# Side-chain changes in a minibinder against a DjlA N-terminal domain protein

The target is the co-chaperone DjlA N-terminal domain-containing protein from Betaproteobacteria.

Target sequence: MFQALKELLESIAPLHPTPSPAERARALQLAAAVLLVEVVRTKATLGEAERGVMESALRQQFALSDEELQALLDQATTTSRTAYDYQHFTSQLNEHFTQAEKIRLVEAMWQVAYADALPDENEMHTISKVAGLLHVTHGEYIGAKMRAKETSPH

Starting binder: SDEELAEEFARSFTPEELERYKRLAREAKRRGDFEEFARRLLEHFERKRVDRSVIEFFLRIAERYGRYDPDLLNFYLTLRRLYRERYGQ

Computed backbone of the complex, before any changes:
């Protein structure tokens, strides 16, 4: 019944009705990575300090080799340039992350924002918006920000 | 229902039009740029007077498959952005 719709999408890539555990894991990795990159989206390129913080956060959350992490961040950077819909990524995290994992991600976003300078208005707005979409409470959000600030070089 | 929305989606294409859009999708994939393809798709739906609910249904399906494939993700994000620009969300 969905034949015409599926034929059109299949012209782009094979359709998989149920993801494997590995495909789901990769989708969650990308979602987390894209949200981290979105914090500094207005920058032309990803700075070394921000990239280092992102790598540390992703390595703490996911068991990734150096090669996998590099590929993930490259893909997240490319995806971020076309991404205007945080809900695509936050909905996947809401389905599969615990509250603790969501809080850790928000903290990581603040760590990225603090990596090479004090956070600007755009970075703060992005983190606040994403935290809201992840259903992180106000107290959890403030706690994550304060912990990131305490470990900041600034 | 989703079945009714899928039927309306299918009715928006003649067999010849569907084959043409499949070719345009393959070209967009080869180029790595879905901007023109997505724009022409939305123009097609507007010309055919397709209800926005049918377009939104297509976006939902593209989003689901775009979770697991980088080309479908690129297409979905491009189409979603252009949809917002055209209809104001």

All structures and binding outcomes here come from a model, and none has been measured.

## Around the target's N-terminal helix

Round 1 makes F34M in binder helix 3 and Y68H in helix 4. Predicted binding is weaker, so the starting design remains the parent. Binder F34 rests against target I12, which methionine only grazes. Binder Y68 lies against target P19 and A27, while the smaller histidine keeps just P19. Both changes give up nonpolar contact, and either could account for the loss.

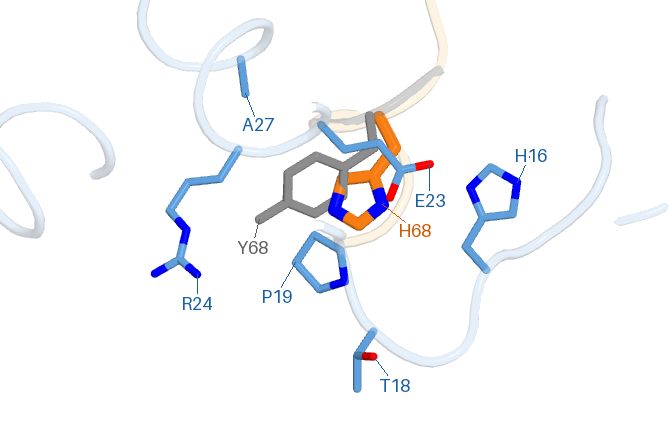
Y68H near target P19, E23, R24 and A27, with the old side chain in gray, the new one in orange and target residues in blue. Throughout, dashed lines are the polar contacts of just the one model drawn; a bond that most other predictions lack is treated as absent in the text.

Round 2 pairs K22Q in helix 2 with F57L in helix 4. The calculation sees little difference, and the parent stays. Binder K22 forms a salt bridge with target E7; glutamine instead hydrogen-bonds to that residue's backbone and still touches target L8 and S11. Leucine at 57 meets target F2 and L5, as phenylalanine does. Nearby contacts shift in both directions, suggesting that gains and losses roughly cancel.

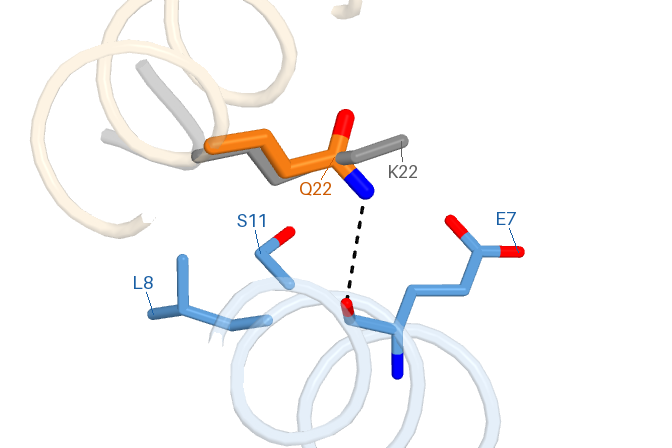
K22Q beside target E7, L8 and S11.

## The target stretch from Y84 to E95, and the N-terminus

Round 3 combines D2S in helix 1 with R67L in helix 4. The pair is disfavored by the calculation and dropped. Binder position 2 hardly reaches target F2 with either side chain. Binder R67 hydrogen-bonds to target S91, leans on Q92 and forms a salt bridge with E95, whereas leucine sits against target H88 and Q92 without polar bonds. The larger structural difference is at 67, though its effect is not isolated.

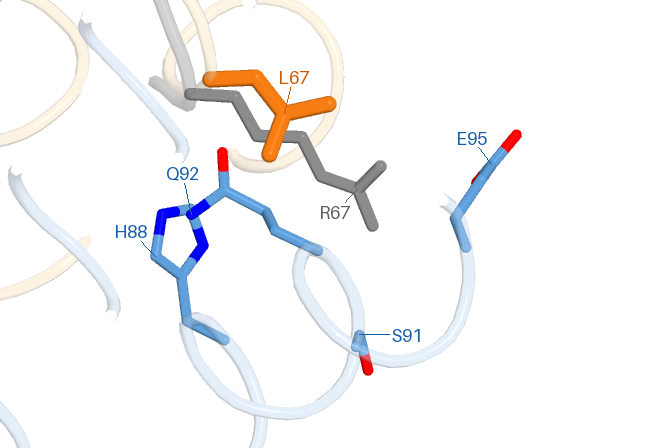
R67L with target H88, S91, Q92 and E95.

In round 4, the changes are F13L, in the loop after helix 1, and R67Q. By the model, this design is less likely to bind, and the parent is retained. Leucine at 13 loses the phenylalanine's faint contact with target L8. Glutamine at 67 only brushes target A27, H88 and Q92, replacing none of the arginine's bonds. Binder R84 also loses its hydrogen bond to the backbone of target Y84, so several losses may contribute.

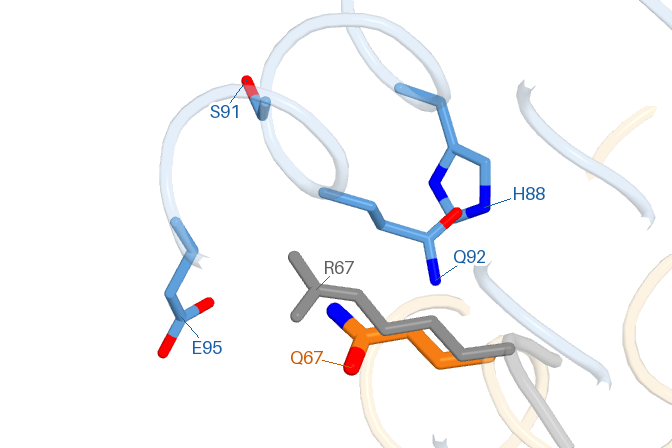
R67Q facing target H88, S91, Q92 and E95.

Round 5 introduces A10D in helix 1 and R84H in helix 5. Predicted binding is about level, and neither change is carried forward. Binder A10 scarcely meets target A4, but aspartate contacts target F2 and A4 and hydrogen-bonds to the backbone of Q3 and A4. A carboxylate generally suits the exposed amides at the start of a helix. Meanwhile, histidine at 84 gives up the salt bridge to target D85 and settles against target Y84 with a hydrogen bond. A gain at one site may offset a loss at the other.

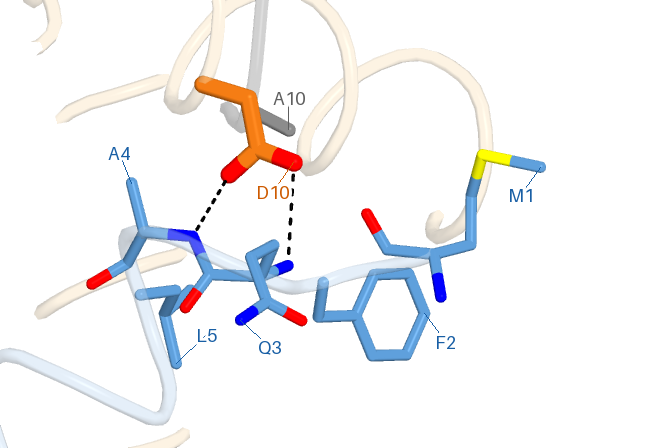
A10D at the target's N-terminus, with residues M1 to L5 drawn.

## Facing target L5, L8, L9 and I12

Round 6 brings F58Y in helix 4 and F75H in helix 5. Together they are predicted to boost binding, and this design becomes the parent. Tyrosine at 58 keeps the contacts with target L5 and L9 and adds L8. Histidine at 75 stays on target I12 but leaves L9, which binder I61 now touches. Both changes preserve a flat ring while adding polarity. A better fit around the target's leucines is a plausible explanation, but neither change can take the credit alone.

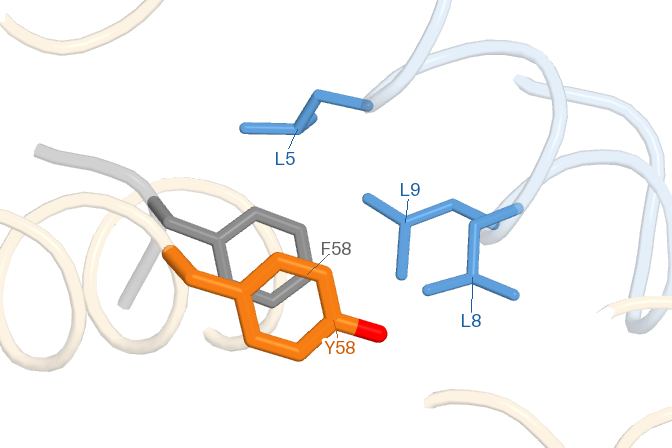
F58Y against target L5, L8 and L9.

## Around target Q75, Y84 and H88

Round 7 makes a single change, R67T. It is favored by the calculation and joins the parent. Threonine keeps contact with target H88 while giving up the arginine's hydrogen bond to S91 and salt bridge to E95. At target D85, binder R84 gains a salt bridge and binder Y76 loses a hydrogen bond.

The bonds made by R67 are therefore dispensable in this parent, which cautions against blaming rounds 3 and 4 simply on their loss. A short side chain may fit beside target H88 better than leucine or glutamine, although those each came with a second change and in an earlier parent.

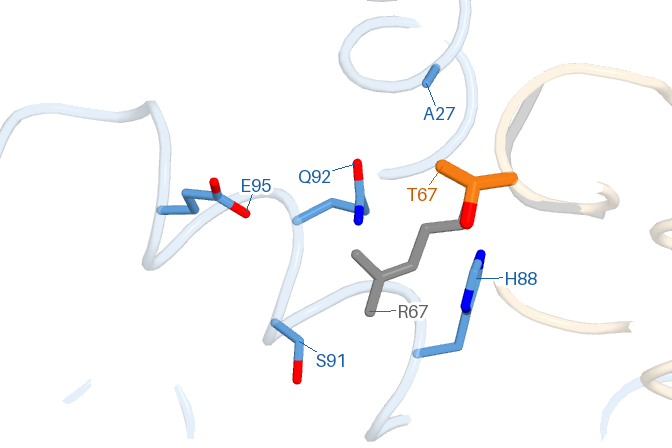
R67T among target A27, H88, S91, Q92 and E95.

Round 8 makes P70L and R80Q, both in helix 5. Predicted binding is stronger, and both pass into the new parent. Binder P70 only skims target Q75, whereas leucine rests against it. Binder R80 has no consistent target contact, and glutamine just reaches target Y84. Along the same helix, binder L77 gains target F89 and binder R81 hydrogen-bonds to the backbone of target T82, while binder R84 loses its salt bridge to target D85. The helix may be seated better overall, through either change or both.

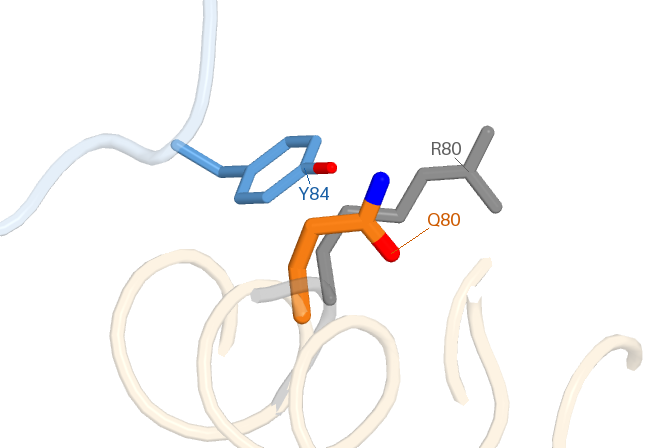
R80Q near target Y84.

Round 9 tries Y21F in helix 2 with E63D in helix 4. The combination is predicted to diminish binding and is set aside. Either ring at 21 makes only marginal contact with target L8. Binder E63 both lies against target H88 and hydrogen-bonds to it; aspartate, a carbon shorter, keeps only the bond. Binder T67 also loses target H88, and binder L41 and Y68 lose target L8 and R24, respectively. Looser packing around the histidine may matter, though a cost from Y21F cannot be excluded.

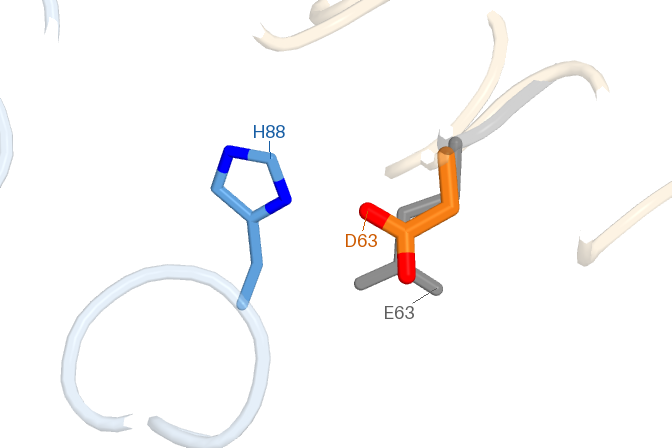
E63D next to target H88.

Round 10 puts E63H together with L70R. By the model, the result is far less likely to bind, so the parent stands. Histidine at 63 hydrogen-bonds to target H88 but, like aspartate, lacks the glutamate's packing. Arginine at 70 still contacts target Q75, though it puts a charge where leucine offers a nonpolar surface. Binder L77 also loses target T82 and F89, so the large drop may reflect a wider disturbance of helix 5.

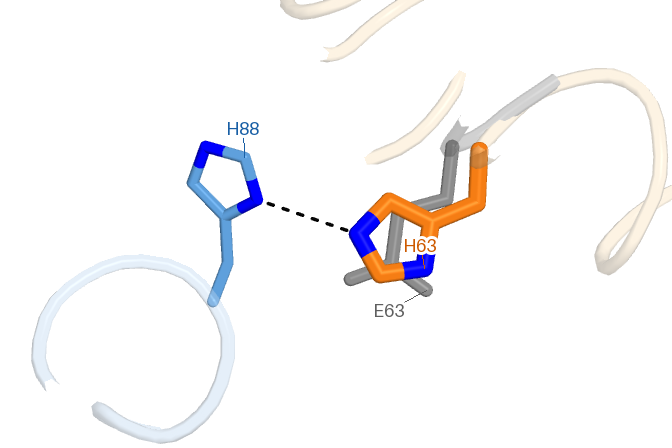
E63H alongside target H88.

## Facing target F2, L5 and L8

Round 11 tests I61V alone, in helix 4. Predicted binding is essentially unchanged, and the parent keeps isoleucine. Both side chains touch target L5. Valine is also branched and hydrophobic, and the extra carbon of isoleucine appears to add little here.

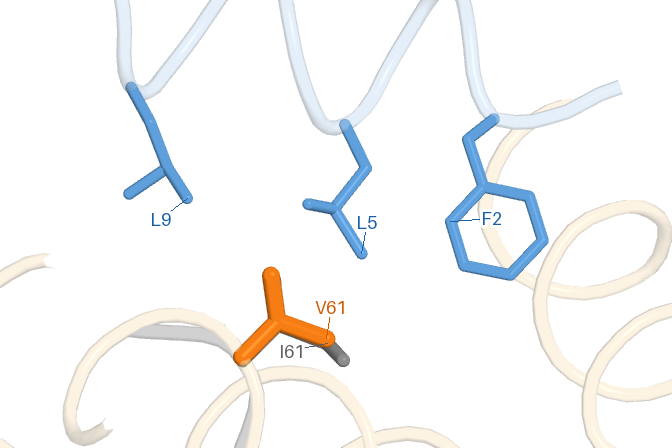
I61V with target F2, L5 and L9.

Round 12 combines F37S in helix 3 with F57L. The calculation has no clear preference, and the parent is kept. Serine loses the contact that binder F37 makes with target L8, while leucine at 57 again holds target F2 and L5. Binder D2 and I61 gain contact with target F2, but other contacts lapse, including binder L77 with target T82. The contacts do not clearly explain why removing a large ring costs so little.

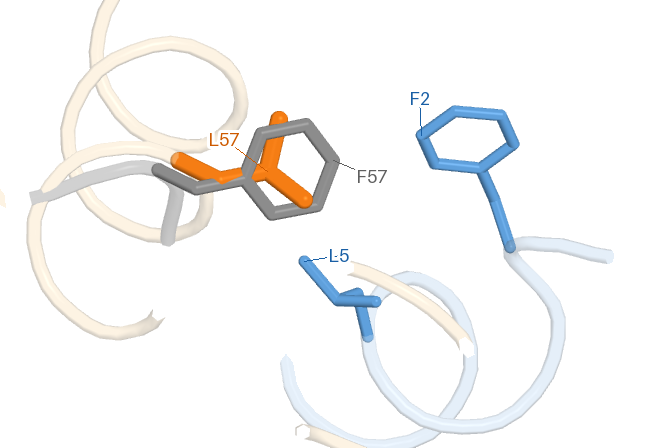
F57L beside target F2 and L5.

## Helix 5 against target T82 to F89

Round 13 makes L77N, by itself. Predicted binding is much weaker, and the change is discarded. Binder L77 nestles against target T82, A83 and F89; asparagine keeps T82 and A83 but loses the aromatic ring. Binder T67 also comes away from target H88, and binder R81 loses its bond to the backbone of target T82. Since asparagine is close to leucine in size, the likely problem is a polar amide in a site suited to a hydrocarbon.

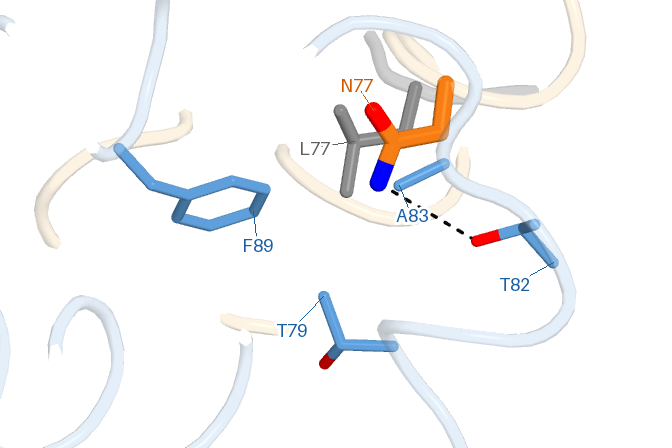
L77N among target T79, T82, A83 and F89.

In round 14, F34L accompanies L73R in helix 5. The calculation strongly disfavors the pair, leaving the parent in place. Leucine at 34, like methionine earlier, retains only a trace of the contact with target I12. Arginine at 73 keeps the leucine's contact with target H88 and adds a hydrogen bond, but binder E63 loses its own bond to that histidine. Partly burying a charge and displacing an existing partner could be costly, although the share due to F34L is unknown.

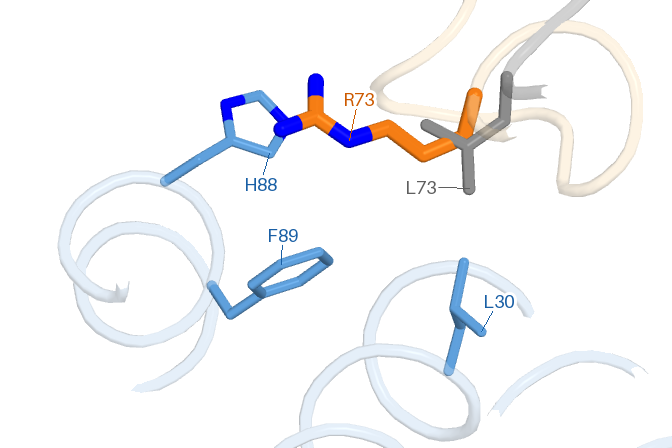
L73R near target L30, H88 and F89.

## The target loops at F2 and L15

Round 15 pairs D2V with Y65F in helix 4. By the model, the design is about as likely to bind as the parent, and it is not adopted. Valine at 2 makes fuller contact with target F2 than aspartate does. Phenylalanine at 65 keeps target L15 and adds H16, while binder K22 loses target S11. The added contacts bring no evident net benefit, and the tyrosine hydroxyl seems unnecessary.

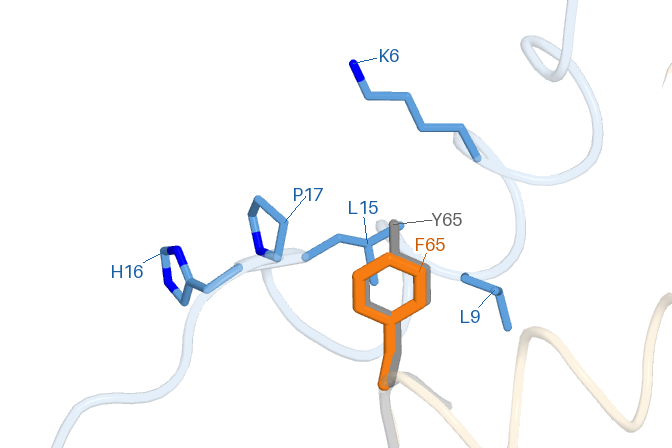
Y65F with target L9, L15, H16 and P17.

## The whole interface

The best design is the parent from round 8, carrying F58Y, R67T, P70L, F75H and R80Q. Its predicted binding is far stronger than that of the starting design, and its interface is modelled with confidence.

Final binder: SDEELAEEFARSFTPEELERYKRLAREAKRRGDFEEFARRLLEHFERKRVDRSVIEFYLRIAERYGTYDLDLLNHYLTLQRLYRERYGQ

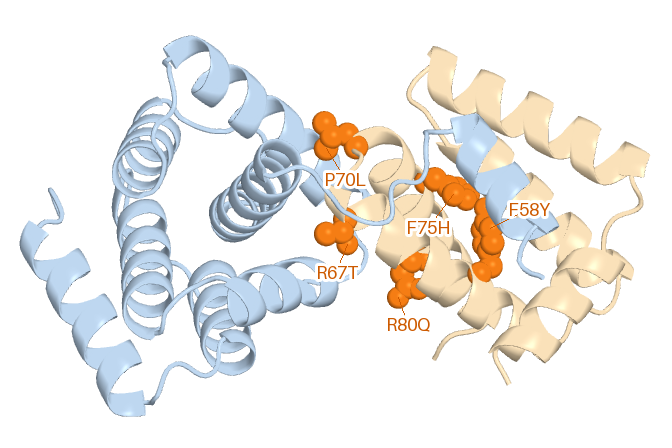
The final complex, with the target in pale blue, the binder in pale orange and the side chains that differ from the start as orange spheres.

The predictions favor a binder that covers two regions of this target. The first is the hydrophobic face formed by target F2, L5, L8, L9 and I12, met by rings and aliphatic side chains. Binder Y58 and H75 are favored as a pair, and phenylalanine at 34 is worth keeping, though its replacements were only tested alongside other changes. Binder positions 37, 57 and 61 tolerate smaller residues.

The second region runs from target Q75 to Q92. Here the single changes give the clearest guidance: the predictions favor hydrophobic leucine at binder position 77, reaching target F89, and compact threonine at 67, beside target H88. Paired changes support leucine at 70 with glutamine at 80, leucine at 73, and a glutamate at 63 that both touches and hydrogen-bonds to target H88. The main thing to avoid is a polar or charged replacement for binder L70, L73 or L77, since every large fall in predicted binding includes one.